The starting design was a 124-residue nanobody against a Thermogemmatispora protein containing a bifunctional DNA primase/polymerase N-terminal domain.

Target sequence: MATYLERHVAIDRSRLLDYALSYARHGWRVVPLYERLPDGRCACERPSCSVPHPRVPTLACATTDEEEIRRWWRLAPRAGIGVVITGRDGSETLLPIPGTSGP

Starting nanobody: QVQLVESGGGLVQAGGSLRLSCAASRYTSSIDAMAWFRRAPGKEREFVAAISWLDGDPYYADSVKGRFTISRDHAKNTVSLQMNSLRPEDTAVYYCAIVGSRPTGGALIQDYYWGQGTRVTVSA

All structures and binding outcomes here were computed, and none was measured. Residues are numbered sequentially along each chain, without an antibody numbering scheme.

The nanobody sat across a target loop and a neighbouring strand. In CDR3, binder L108 and Q110 formed backbone hydrogen bonds with target strand residues L94 and E92, while binder Y112 hydrogen-bonded to target T58, E92 and the A60 backbone. Binder A33, A50 and Y59 gathered around target P57 in the loop, and framework F37 and F47 covered target A60 and C61. Binder D55 made a salt bridge with target R46, whereas binder D62 and K65 lay near like charges on target E68 and R71.

## Trial 1: S29F/D111H

The S29F/D111H swaps boosted predicted affinity, and this variant became the parent sequence. In CDR3, H111 rested against target S91, which the aspartate had only grazed. Binder position 29, in CDR1, had no lasting contact before or after. Binder F47 left target T58, and binder Y59 lost its hydrogen bond to target W72. The histidine packing may have helped, but neither swap was tested alone.

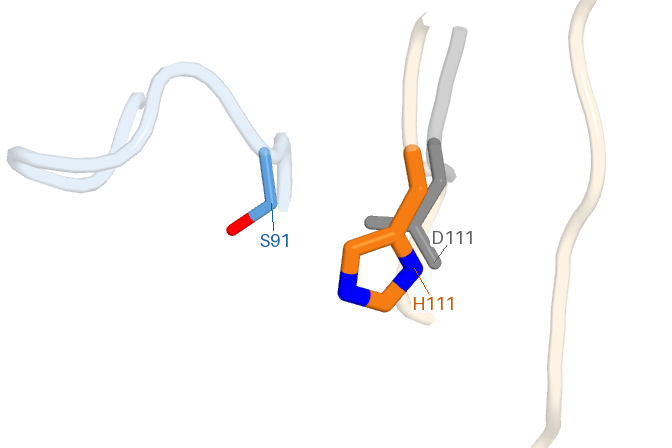
D111H is shown beside target S91, with the old side chain in gray, the new one in orange and the target in blue. Here and below, any dashes link polar atoms that lie close in one sampled model; some don't hold up in repeat predictions, and the text doesn't count them.

## Trial 2: Q110L

With Q110L, the modelled association seemed to deteriorate sharply. The CDR3 glutamine had packed against target L59 and hydrogen-bonded to its backbone, besides pairing main chains with target E92. The variant could not be placed reliably on the target. Leucine is similar in size but has no amide, which suggests that this site needs a polar group.

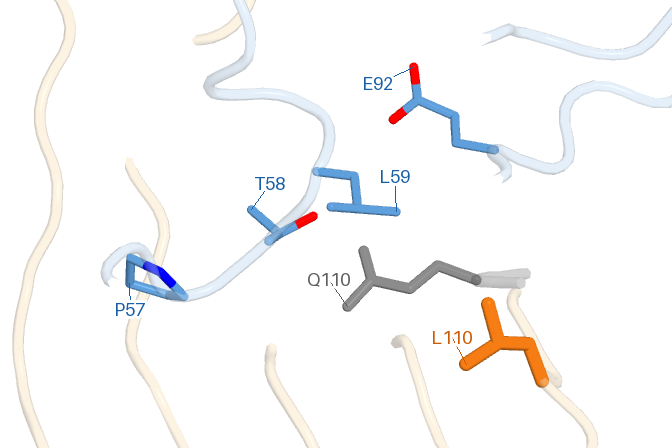
Q110L is overlaid on the parent's pose, among target P57, T58, L59 and E92.

## Trial 3: Y112M

The Y112M form was predicted to grip the target less tightly. The CDR3 tyrosine had hydrogen-bonded to target T58, E92 and the A60 backbone, whereas methionine only brushed T58. Binder Y59 also lost its contacts with target C61, E68 and W72. A flexible side chain with neither ring nor hydroxyl probably could not hold this polar junction together.

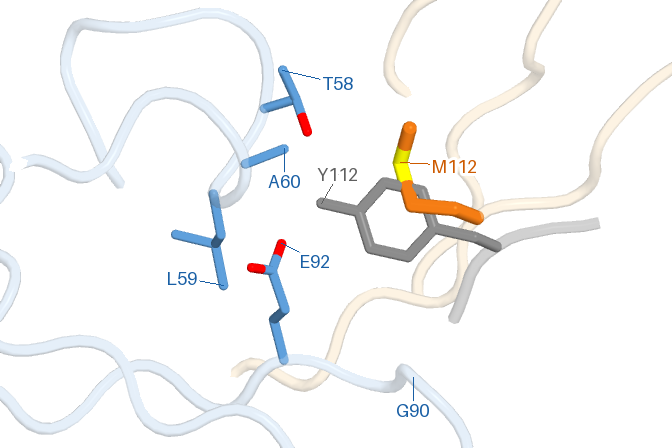
Y112M is shown with target T58, L59, A60, G90 and E92.

## Trial 4: P58F/Q110Y

Set against the parent sequence, P58F/Q110Y showed far inferior computed binding. Binder P58, in CDR2, had only skimmed target P57, while binder Q110 had linked target L59 and E92. No dependable binding position emerged. A tyrosine ring may be too bulky for the glutamine's site, although losing the proline could also have disturbed CDR2.

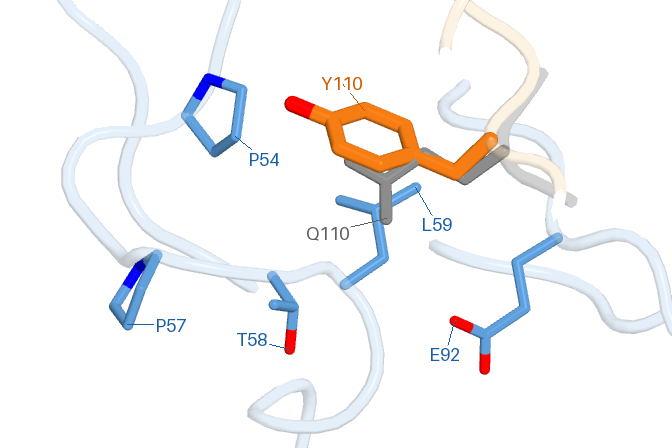
Q110Y is shown with target P54, P57, T58, L59 and E92.

## Trial 5: Y59V/P103V

The model said Y59V/P103V greatly weakened the interface. Binder Y59, in CDR2, had spanned target V56, P57, C61 and W72 and hydrogen-bonded to E68. Valine reached only P57 and C61. In CDR3, V103 kept the proline's contact with target V51. The lost reach of the tyrosine is the likelier cause, though the swaps were not separated.

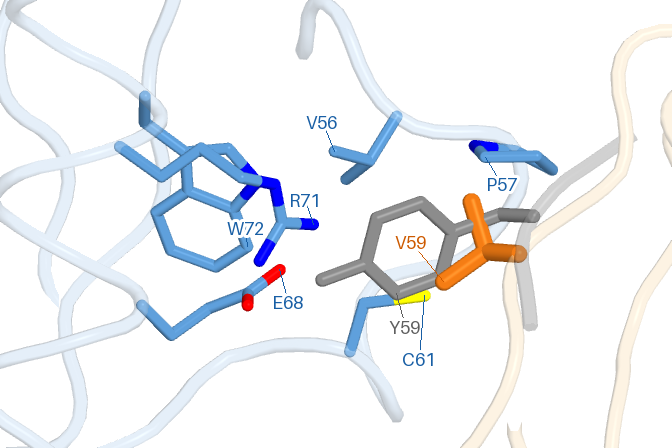
Y59V is shown with target V56, P57, C61, E68, R71 and W72.

## Trial 6: L108I/I109V

The L108I/I109V swaps severely compromised predicted affinity. These CDR3 residues had lain along the target strand, with L108 packed and backbone-bonded to target L94, and I109 against target T93. The variant had no convincing placement. Disturbed strand pairing is a plausible reason, but this trial alone could not assign it to either swap.

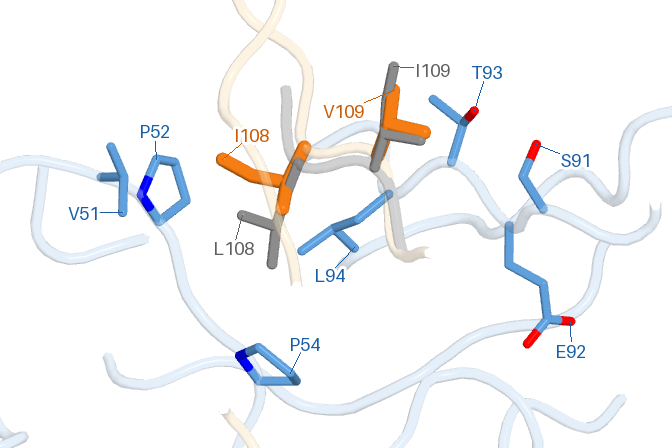
L108I/I109V is shown with target V51, P52, P54 and S91 through L94.

## Trial 7: L108I

With L108I alone, the computed association again seemed to deteriorate badly, so this swap was enough to produce a large loss. Where leucine had sat against target L94, isoleucine gave no trustworthy arrangement. The two are equally large, but isoleucine branches next to the backbone, and that shape may not fit here.

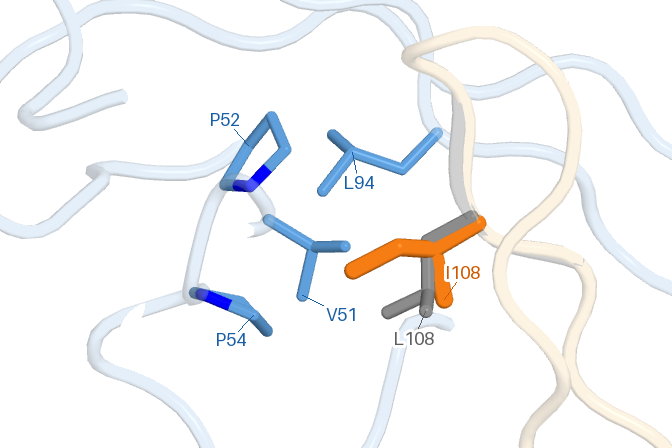
L108I is shown with target V51, P52, P54 and L94.

## Trial 8: Y59R

The Y59R form was expected to grip the target far less tightly. Arginine kept target P57 and C61 but lost V56, W72 and the hydrogen bond to E68, and no salt bridge replaced that bond. Binder Y112 also stopped packing against target A60. Length and positive charge apparently could not substitute for a flat ring on this largely nonpolar patch.

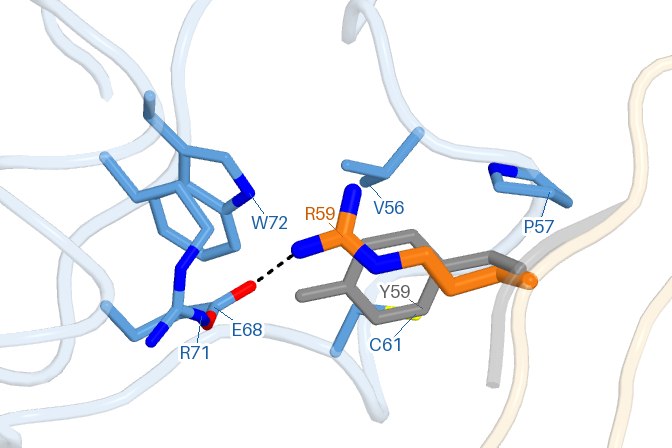
Y59R is shown with target V56, P57, C61, E68, R71 and W72.

## Trial 9: P58D

Compared with the parent sequence, P58D was about indistinguishable in predicted binding, and it was not kept. Proline and aspartate at this CDR2 position both made only glancing contact with target P57. This tolerance points toward Q110Y as the problem in trial 4, although phenylalanine need not behave like aspartate.

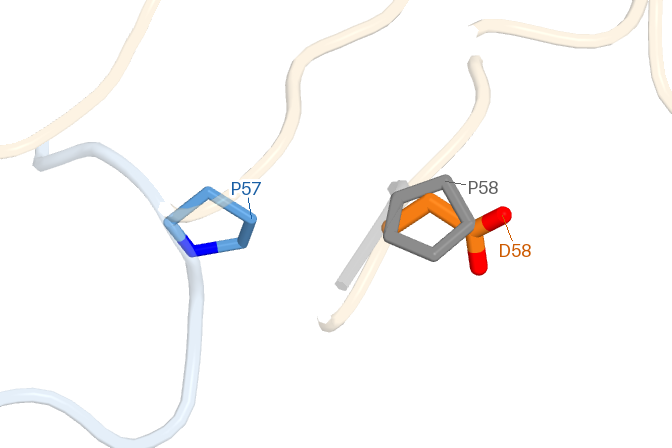
Binder P58D is shown beside target P57.

## Trial 10: S52T

According to the model, S52T weakened the interface severely. The CDR2 serine had lightly touched target P57, and the threonine variant could not be positioned with confidence. So faint a contact does not explain the loss, though there may be no room for an extra methyl group beside the proline.

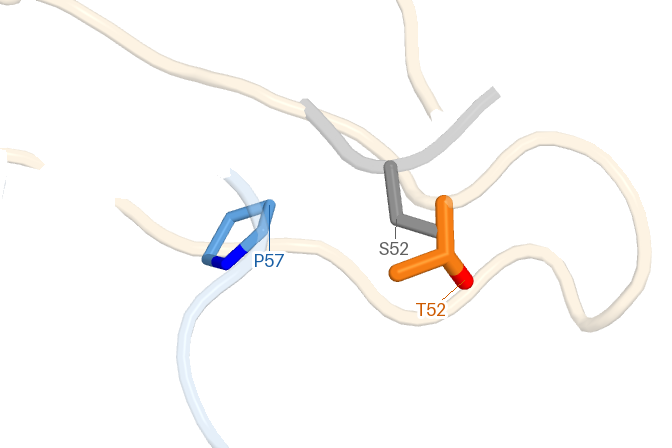
Binder S52T is shown beside target P57.

## Trial 11: G106T

The G106T swap spared predicted affinity but was not carried forward. Like glycine, threonine at this CDR3 position only grazed target P52 and P96. Binder L54 gained packing against target R46 without an evident benefit. The position seems peripheral enough to accept a small side chain.

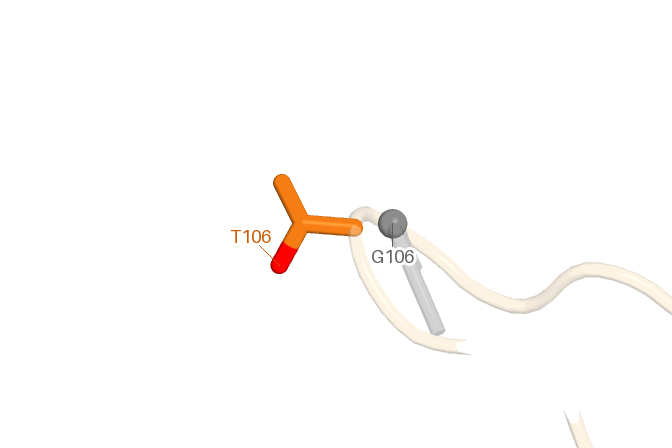
G106T is shown with no target residue close enough to be drawn.

## Trial 12: D57E/Q110S

With D57E/Q110S, the modelled association seemed to deteriorate greatly, and no reliable complex was obtained. Binder D57, in CDR2, had scarcely met target P57, whereas binder Q110 had engaged target L59 and E92. Serine is polar but probably too short to reach the L59 backbone. A contribution from D57E cannot be excluded.

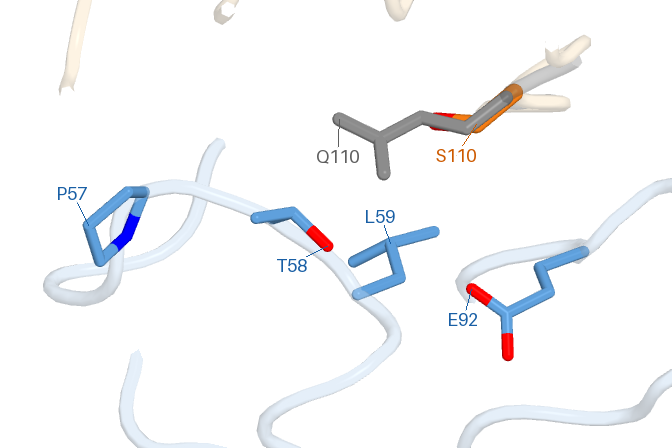
Q110S is shown with target P57, T58, L59 and E92.

## Trial 13: Q110R/H111N

The Q110R/H111N form was predicted to hold the target much less tightly. The swaps replaced the CDR3 side chains that had rested on target L59 and S91, and the variant's placement was uncertain. Arginine is longer than glutamine, charged and unable to accept hydrogen bonds as an amide does. That mismatch would fit the earlier losses at binder position 110, but H111N may have shared in this one.

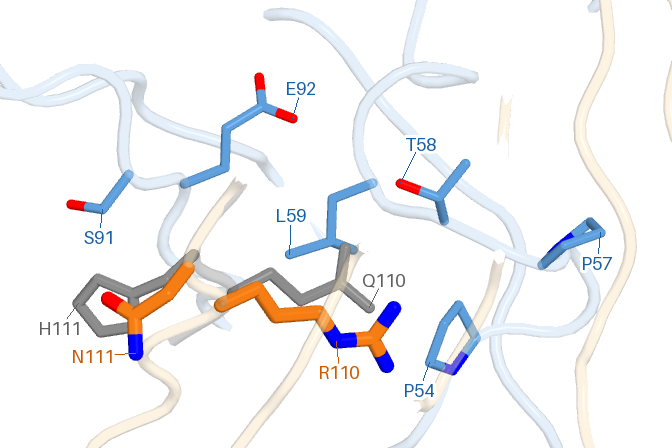
Q110R/H111N is overlaid on the parent's pose, with target P54, P57, T58, L59, S91 and E92.

## Trial 14: I109V

Set against the parent sequence, I109V was superior in computed binding and became the new parent. Valine kept the contact with target T93. Binder L108 gained packing against target P54 and L59, and binder S52 settled onto target P57, while binder P103 left target V51. Removing a methyl group while keeping a strand-friendly branched shape may have let CDR3 seat more closely. This also pointed to L108I as the source of the loss in trial 6.

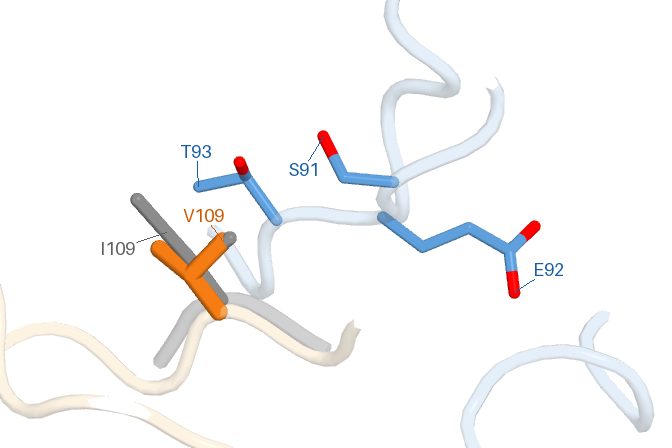
I109V is shown with target S91, E92 and T93.

## Trial 15: Y59W/V109R

The model indicated that Y59W/V109R greatly weakened the interface. Tryptophan retained target V56 and P57 but gave up C61, W72 and the hydrogen bond to E68. Binder R109 traded target T93 for a salt bridge with D89, plus packing and hydrogen bonding with S91. The recently gained contacts of binder S52 with target P57 and binder L108 with target L59 disappeared. The new polar contacts apparently did not repay these losses, though either swap could have been responsible.

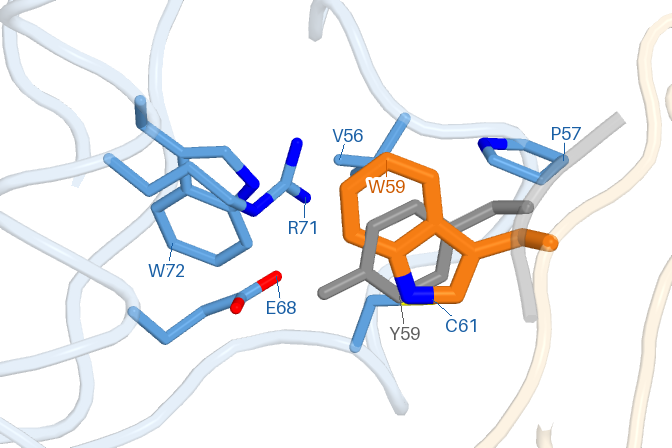
Y59W is shown with target V56, P57, C61, E68, R71 and W72.

## Trial 16: A107V/H111F

The A107V/H111F swaps boosted predicted affinity, and both entered the parent sequence. In CDR3, A107 had made no stable contact, while valine brushed target V51, T93 and L94. F111 lost the histidine's packing against target S91 and found no steady replacement. Binder P103 regained target V51, and binder L108 left target P54. These contacts do not clearly explain the gain, and neither swap can be credited alone.

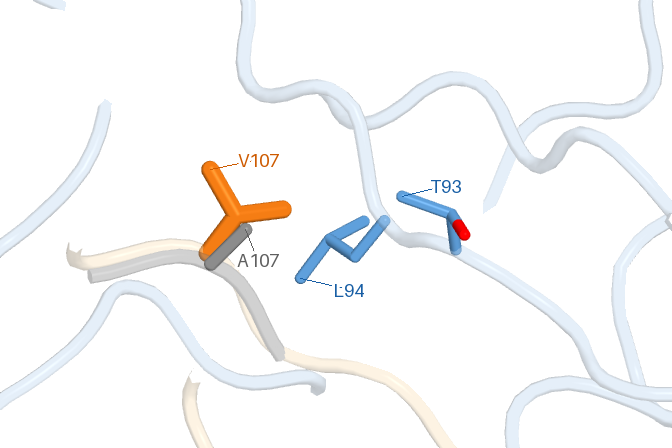
A107V is shown with target T93 and L94.

## Trial 17: Y112D

With Y112D, the predicted association seemed to deteriorate drastically, and the swap was dropped. The tyrosine had connected target T58, A60 and E92, and without it no credible bound arrangement emerged. Aspartate lacks the ring and its reach, and it would probably bring a negative charge near target E92. That may be why the loss was larger than with methionine.

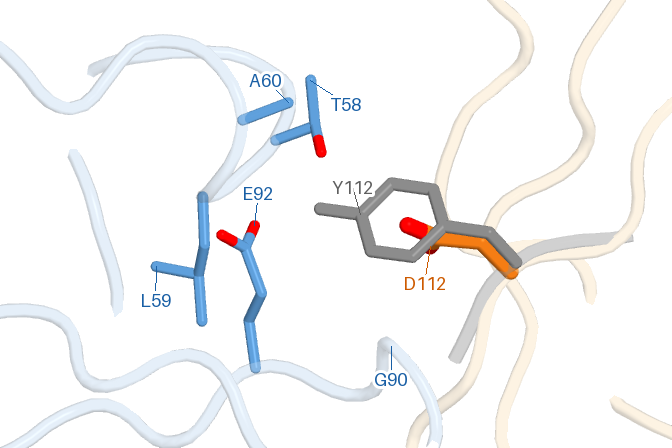
Y112D is overlaid on the parent's pose, with target T58, L59, A60, G90 and E92.

## The resulting design and the target's preferences

The best design came from trial 16. It carried S29F/A107V/I109V/D111F relative to the start and was predicted to bind far better, with a confidently modelled interface.

Final nanobody: QVQLVESGGGLVQAGGSLRLSCAASRYTFSIDAMAWFRRAPGKEREFVAAISWLDGDPYYADSVKGRFTISRDHAKNTVSLQMNSLRPEDTAVYYCAIVGSRPTGGVLVQFYYWGQGTRVTVSA

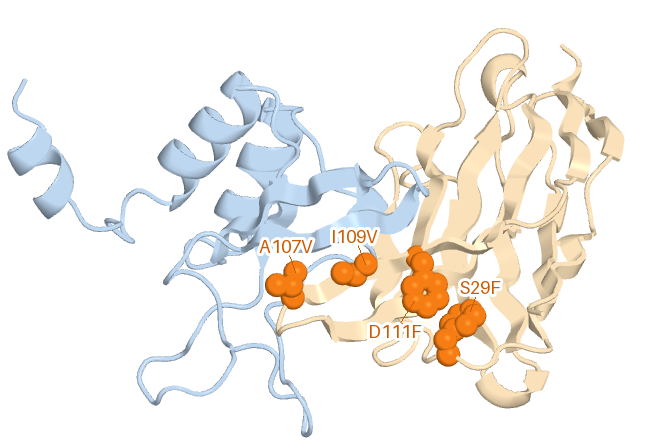
The final complex is shown with the target in pale blue, the binder in pale orange and the side chains changed by S29F/A107V/I109V/D111F as orange spheres.

The predictions favor a CDR3 that pairs with the target strand from E92 to L94 while also holding target T58, L59 and A60. On the binder, that calls for leucine's shape at 108, a compact valine at 109, the glutamine amide at 110, and the tyrosine ring and hydroxyl at 112. In CDR2, they favor Y59, which covered target V56, P57, C61 and W72 while hydrogen-bonding to E68, and a small serine at 52 beside target P57. Binder A33, F37, F47, A50 and the D55 salt bridge to target R46 were present in both the starting and final interfaces but were never varied.

The swaps to avoid, on these predictions, are those that add branching next to the backbone at binder positions 52 or 108, or that replace Y59, Q110 or Y112. Even conservative changes could be costly, and a new salt bridge did not rescue a variant that had lost packing. Binder positions 58 and 106 each tolerated a swap, while F29, V107 and F111 arrived only in paired swaps, so their individual value remains unknown.